Researcher: The target is a cyclophilin-like domain-containing protein from Alteromonadales, and this sequence may be just one domain of it: MLVIQVGEHTLTADFADNSSAAALQQKLQQGPVTIDMRDYGGMEKVGDLGFTLPRNDEQMDTEAGDIILYLGKAFVIYYDHNSWSLTRLARVNNVSAAEMKRILTGQQLSVTLSLAE

The site is mostly strands, with some loop residues. The starting binder is a nanobody, numbered sequentially along its chain rather than by an antibody scheme: QVQLQESGGGLVQPGGSLRLSCAASGDLGSDYSMGWYRQSPGKQRELVATIYDDGSTNHVYSVKGRFTISRENAKNAWYLQMNSLKPEDTGVYYCHARLLFKPSSWGQGTQVTVSS

The predicted pose of the binder on its target:
Amino acid sequence: MLVIQVGEHTLTADFADNSSAAALQQKLQQGPVTIDMRDYGGMEKVGDLGFTLPRNDEQMDTEAGDIILYLGKAFVIYYDHNSWSLTRLARVNNVSAAEMKRILTGQQLSVTLSLAE
Amino acid sequence: QVQLQESGGGLVQPGGSLRLSCAASGDLGSDYSMGWYRQSPGKQRELVATIYDDGSTNHVYSVKGRFTISRENAKNAWYLQMNSLKPEDTGVYYCHARLLFKPSSWGQGTQVTVSS
Repeated sequence: MLVIQVGEHTLTADFADNSSAAALQQKLQQGPVTIDMRDYGGMEKVGDLGFTLPRNDEQMDTEAGDIILYLGKAFVIYYDHNSWSLTRLARVNNVSAAEMKRILTGQQLSVTLSLAE
Repeated sequence: QVQLQESGGGLVQPGGSLRLSCAASGDLGSDYSMGWYRQSPGKQRELVATIYDDGSTNHVYSVKGRFTISRENAKNAWYLQMNSLKPEDTGVYYCHARLLFKPSSWGQGTQVTVSS
């Protein structure tokens, strides 16, 4: 299970069943990853993952809690709706859409990715 | 700052074809994807098709087999070939560039009307 630490908030997410999510999990077995994220369009946070993952792009309509890989390099947390061809990494399972929006609205956030024990 | 400009819209009969163009003025960089949205009267914009940096494409179900997105790298231009047009394809068509770590760009739109 993916753990995303956002300030004092802890998000947990279920990994998608694809090679992109599996590769992220393998990277996180080597240690946590910290990403500086910026807001795009009032719907998503985007940051540089720092490494490249395999892509599994599909047409999708996002919702709050979707964890996305863009162009194999960008880590994306959605807190509202968007439509694009994207790679699903995980789905947040412990907070509501409204809470996601409250936690993630703003200019910049630093997040730390890790695996649950 | 990148500016996008759509062209090629117009009035066409059902069953007809149009080719939309999107031209970029400015540097998109090396990592981006490009897409076409449309907005029918009284509805939100909907994605129609995307094209990625490696040339791969995706089309939404309602246009699959009829529309084809493409690009011409040398001209910094992208196209939407629309065949077998239906009245429900009527709307304003927008090109959109989603950059990797920079703000996205939108065009101003071009009107497509499919009517007898």

What does it face there?

Modeller: The target presents aromatic residues, including Tyr40, Tyr70 and Trp84, and charged ones, including Glu44, Arg55 and Lys73. All three CDRs and part of the nanobody's framework make contact. Every structure and change in binding here is a computed prediction, not an experimental observation.

Researcher: Each candidate is compared with the incumbent, the best design so far. What does Y52L do in CDR2?

Modeller: It is predicted to be strongly beneficial, and becomes the incumbent. Tyr52 lies against the target's Arg55, Asp57, Leu71 and Ser85, hydrogen bonding to Ser85's side chain and backbone. Leucine keeps only the packing on Asp57 and Ser85. Lost contacts do not explain a gain, but a smaller side chain may fit more comfortably here.

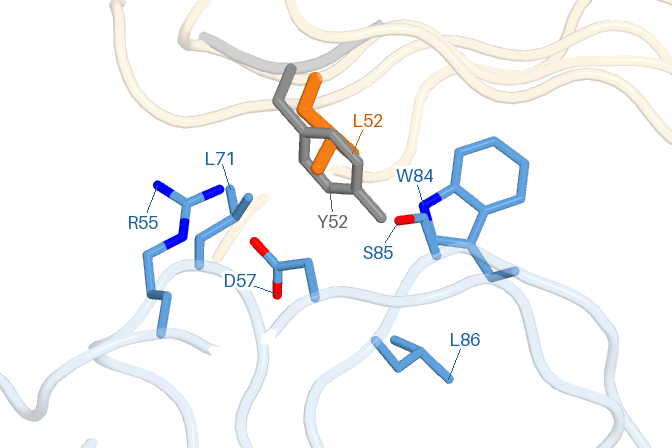
Y52L near target Arg55, Asp57, Leu71 and Ser85, with the old side chain gray, the new one orange and target residues blue. Here and below, any dashes link polar atoms that lie close in one sampled model; only those that persist from model to model count as bonds in the text.

Researcher: What about L99N in CDR3?

Modeller: That candidate is less likely to bind, by the model, and is dropped. Leu99 only grazes the target's Tyr70, and asparagine only grazes Tyr70 and Tyr40. The binder's Arg98 and Phe101 gain some packing, but its Ser33 loses a backbone hydrogen bond to target Tyr70. The cost may be indirect, through a shift in the loops.

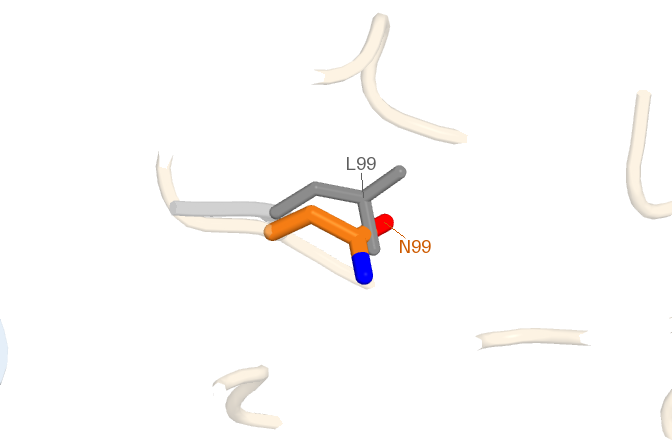
L99N, with no target residue close enough to be drawn.

Researcher: And D53Y, in CDR2?

Modeller: It is predicted to be strongly deleterious. Asp53 forms a salt bridge with the target's Arg55, whereas the uncharged tyrosine merely brushes target Leu71. The binder's Leu52 also moves off Asp57 and Ser85 onto Leu71. Its Asp54 picks up a salt bridge to Arg55, which apparently does not compensate.

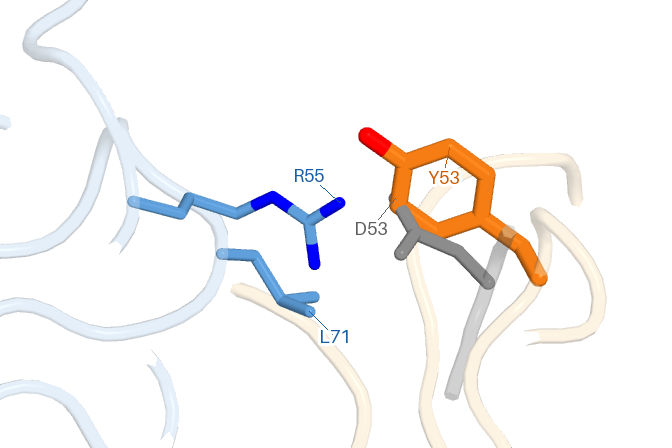
D53Y beside target Arg55 and Leu71.

Researcher: Does a small residue there, D53A, behave differently?

Modeller: This too is much less likely to bind, by the model, which finds no reliable placement for the nanobody. With both a large and a small replacement faring badly, the likely common cause is losing the carboxylate that pairs with target Arg55. Asp53 stays.

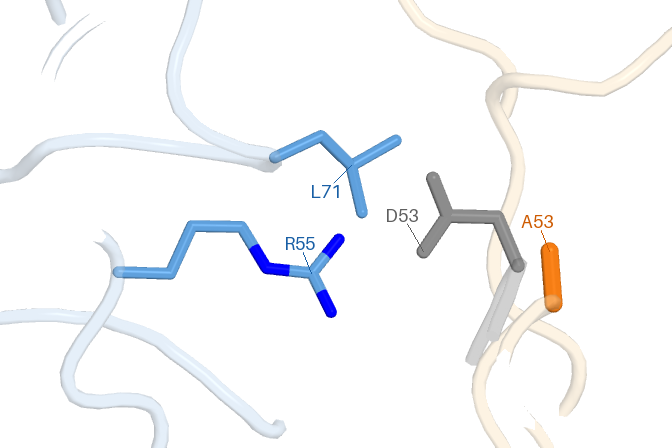
D53A beside target Arg55 and Leu71.

Researcher: How does G35D in CDR1 fare?

Modeller: The prediction is strongly deleterious, with no trustworthy bound structure. Gly35 sits at the edge of contact with the target's Trp84. Aspartate would probably crowd that ring and bury a charge without a partner.

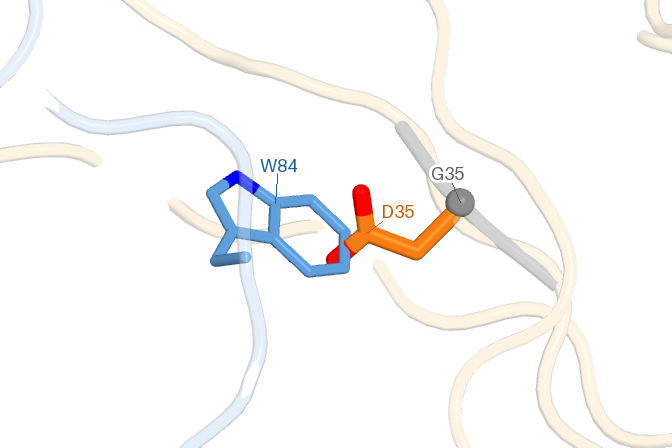
G35D laid onto the incumbent's pose, beside target Trp84.

Researcher: Suppose S33G in CDR1 comes together with T50V in CDR2.

Modeller: The pair is predicted to be beneficial and makes the new incumbent. Gly33 gives up serine's side-chain hydrogen bonds to the target's Tyr70 and Trp84, and its packing on Trp84, but retains the backbone bond to Tyr70. Val50 rests on Trp84, as threonine does, and adds target Ser85.

Elsewhere, the binder's Leu52 gains contact with Leu71, while its Leu100 leaves Tyr70. Its Asp54 forms a salt bridge with target Arg55, though close to the like-charged Asp57. This candidate alone cannot tell us which substitution helps.

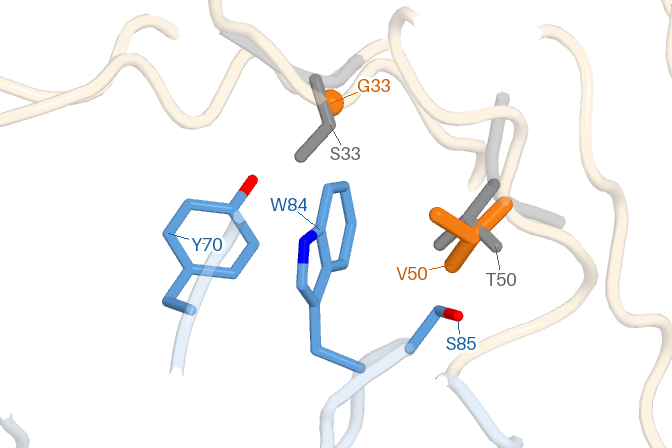
S33G and T50V with target Tyr70, Trp84 and Ser85.

Researcher: What happens with D31F in CDR1 plus N58F in CDR2?

Modeller: The model makes that candidate far less likely to bind and cannot place it with confidence. In the incumbent, Asp31 has a salt bridge to the target's Lys73. Asn58 lies against target Glu58 and Gln59, with hydrogen bonds to Ser85 and the Gln59 backbone. Phenylalanine can supply none of those polar links, but the blame cannot be divided between the two positions.

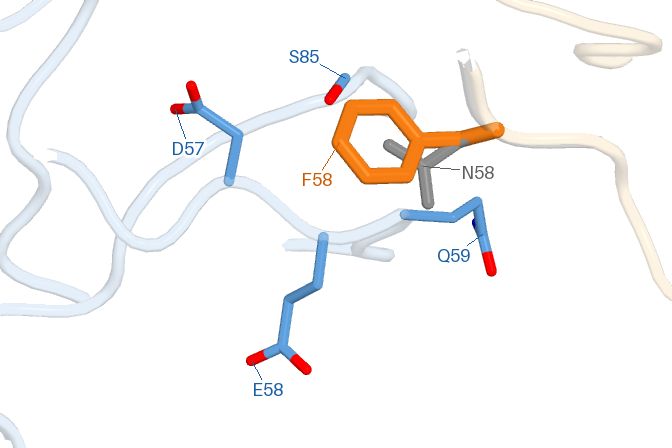
N58F laid onto the incumbent's pose, near target Asp57, Glu58, Gln59 and Ser85.

Researcher: And S104E in CDR3?

Modeller: It is predicted to be neutral, so the incumbent stands. Ser104 touches the target's Tyr40 and makes a backbone hydrogen bond with it. Glutamate keeps the packing without the bond, and the binder's Asn58 loses contact with target Glu58. The new charge finds no partner, and the lost contacts seem to matter little.

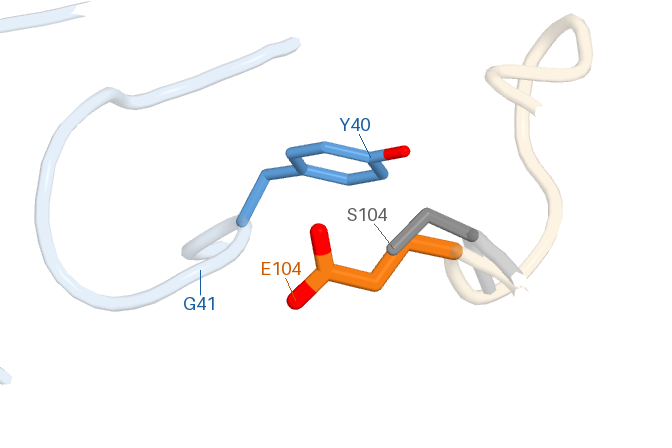
S104E near target Tyr40 and Gly41.

Researcher: What does F101Y change in that loop?

Modeller: The candidate is about as likely to bind as before, by the model, and is not kept. Both rings lie on the target's Val46, Gly47, Asp48 and Ala74. Tyrosine adds a hydrogen bond to Asp48, which may do no more than repay the cost of taking water away from the two polar groups.

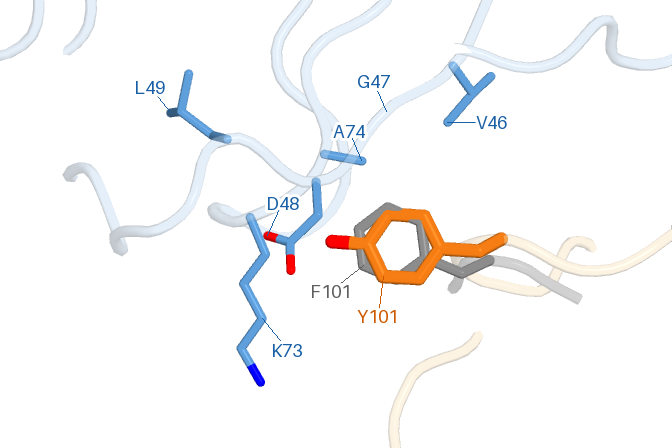
F101Y against target Val46, Gly47, Asp48 and Ala74.

Researcher: Back in CDR1, what about G33R?

Modeller: A strongly deleterious effect is predicted, and no dependable pose emerges. Gly33 approaches closely enough for its backbone to bond with the target's Tyr70. There is probably too little room between Tyr70 and Trp84 for a long, charged side chain.

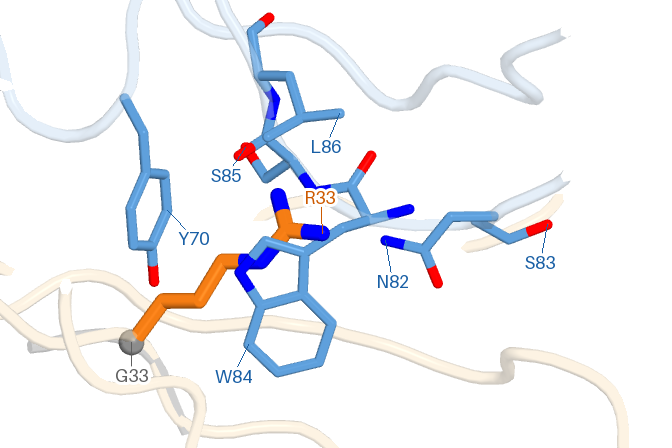
G33R laid onto the incumbent's pose, near target Tyr70, Trp84 and Ser85.

Researcher: How does the CDR3 combination of R98Y and F101R do?

Modeller: It is much less likely to bind, by the model, and has no convincing docked arrangement. Arg98 normally packs against the target's Tyr40, Tyr70 and Trp84. It also makes a salt bridge to Glu44, a hydrogen bond to Tyr78 and a backbone bond to Tyr70. Tyrosine cannot replace its charge, while arginine at 101 removes the ring from the target patch around Val46. Either could be responsible.

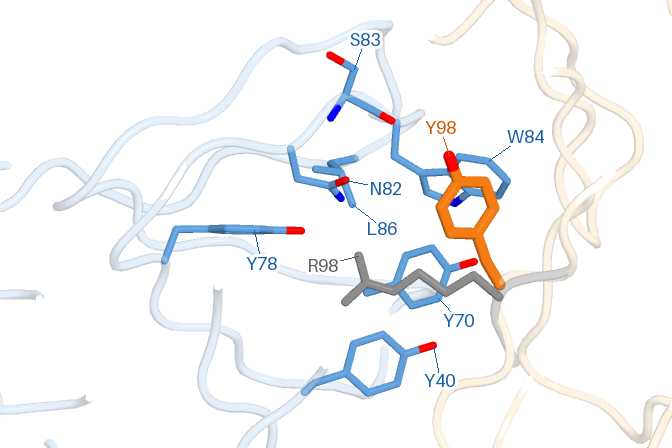
R98Y laid onto the incumbent's pose, among target Tyr40, Tyr70, Tyr78 and Trp84.

Researcher: What if V50T restores the original threonine?

Modeller: That is predicted to be neutral, and Val50 stays. The two similarly shaped side chains both sit on the target's Trp84 and Ser85. The binder's Phe101 gains a backbone bond to target Tyr40 as its Ser104 loses one, and its Asn58 and Arg98 shed some packing. Since Gly33 does about as well with either residue at 50, S33G probably accounts for the earlier paired gain.

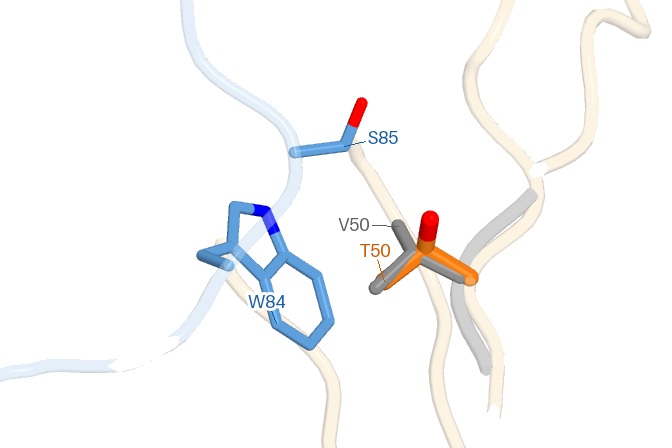
V50T against target Trp84 and Ser85.

Researcher: And K102Y in CDR3?

Modeller: The model predicts a neutral result, leaving the incumbent in place. Lysine and tyrosine each just skim the target's Tyr40, although the binder's Leu100 regains contact with Tyr70. Position 102 seems peripheral enough to accept quite different chemistry.

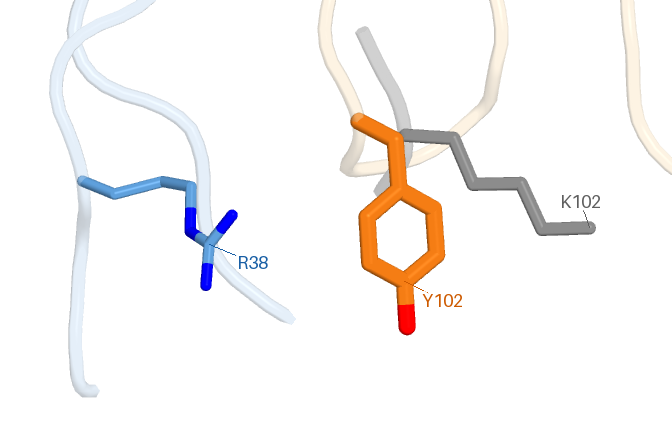
K102Y near target Arg38.

Researcher: What does R98S do on its own?

Modeller: It is predicted to be strongly deleterious, with no reliable pose. Serine is too short to fill arginine's space among the target's Tyr40, Tyr70 and Trp84, and has no charge for Glu44. This isolates Arg98 as important, probably for both its reach and its charge. It leaves the effect of F101R unknown.

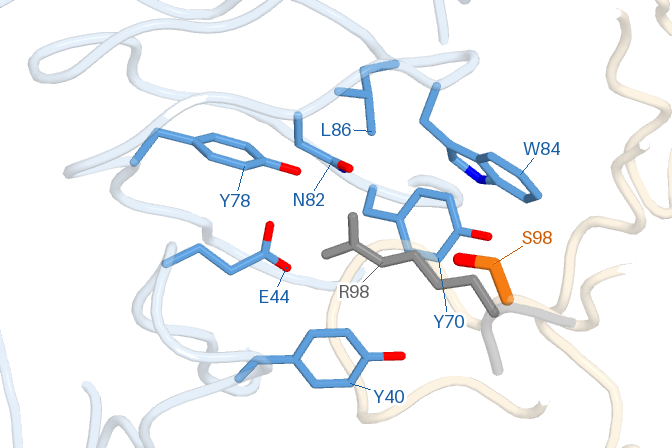
R98S laid onto the incumbent's pose, near target Tyr40, Glu44, Tyr70, Tyr78 and Trp84.

Researcher: How about G35E?

Modeller: Binding is far less likely, by the model, and the placement is again uncertain. Like aspartate, glutamate adds bulk and negative charge where glycine only skirts the target's Trp84. The extra length offers no rescue. Since both replacements are acidic, crowding and charge cannot be told apart.

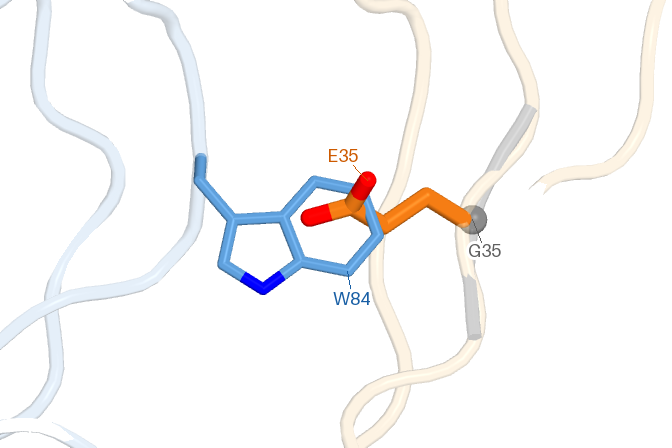
G35E laid onto the incumbent's pose, beside target Trp84.

Researcher: What is the effect of Y32W in CDR1?

Modeller: The substitution is predicted to be beneficial and is carried into a new incumbent. Both rings make only glancing contact with the target's Tyr70 and Leu71, and the one addition is the binder's Asp54 packing on target Arg55. The contacts do little to explain the gain. The larger ring may help support the binder's loops.

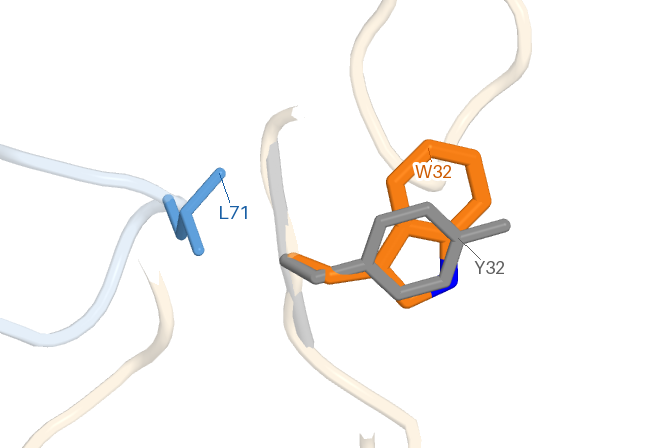
Y32W near target Leu71.

Researcher: And D54Y in CDR2?

Modeller: It is predicted to be deleterious, so Asp54 remains. Tyrosine still lies against the target's Arg55 and replaces the like-charge approach to Asp57 with a hydrogen bond, but it forfeits the salt bridge to Arg55. Farther off, the binder's Phe101 gains a backbone bond to target Tyr40 and its Ser104 stops packing there. The charge pair appears to be worth more than relief from the repulsion.

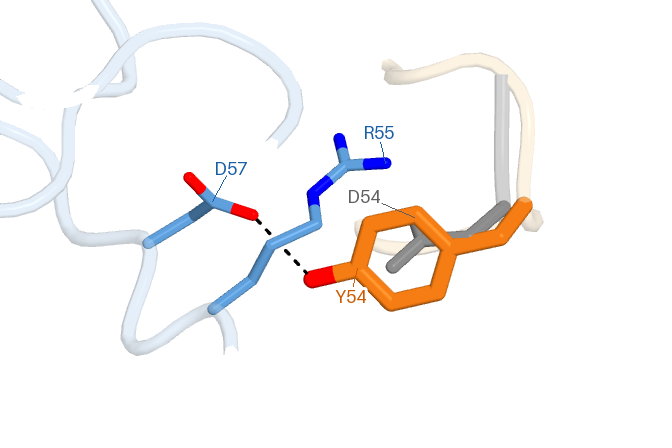
D54Y with target Arg55 and Asp57.

Researcher: Which design comes out best overall?

Modeller: The incumbent carrying Y32W, S33G, T50V and Y52L. It has a confidently modelled interface and is much more likely to bind than the starting nanobody, by the model. Its sequence is: QVQLQESGGGLVQPGGSLRLSCAASGDLGSDWGMGWYRQSPGKQRELVAVILDDGSTNHVYSVKGRFTISRENAKNAWYLQMNSLKPEDTGVYYCHARLLFKPSSWGQGTQVTVSS

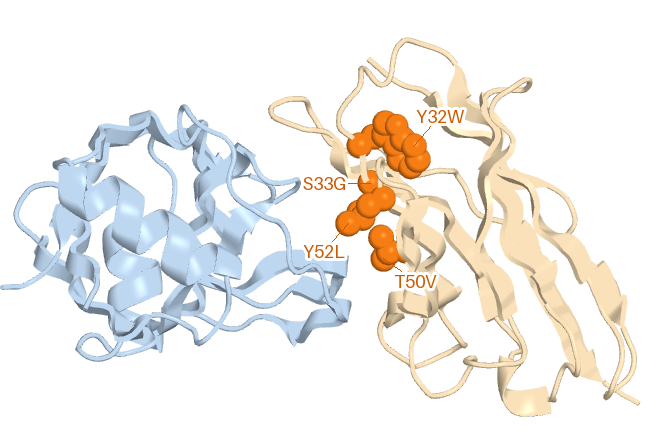
The whole final complex, with the target pale blue, the binder pale orange and side chains that differ from the start as orange spheres.

Researcher: So what does this target want from a binder?

Modeller: The predictions favor well-placed charges around a close fit to its aromatic residues. The binder's Arg98 reaches among target Tyr40, Tyr70 and Trp84 and pairs with Glu44. Its Asp53, and to a lesser degree Asp54, supply the negative charge that suits target Arg55. Its Asp31 and Asn58 make polar contacts that look worth keeping, though they are only changed together.

On the binder's side, the model prefers glycine at 33 and 35, leucine over tyrosine at 52 and tryptophan over tyrosine at 32. Valine or threonine serves at 50, and either phenylalanine or tyrosine at 101, while 102 and 104 tolerate the changes tried. Framework Tyr37 and Leu47, along with His96, also pack on target Trp84, but remain untested.

The predictions argue against long or charged side chains at the two glycines, removing the charges at 53, 54 or 98, and replacing Leu99 with asparagine. They also give no reason to chase hydrogen bonds for their own sake, since Y52L and the S33G pair both improve predicted binding while giving some up.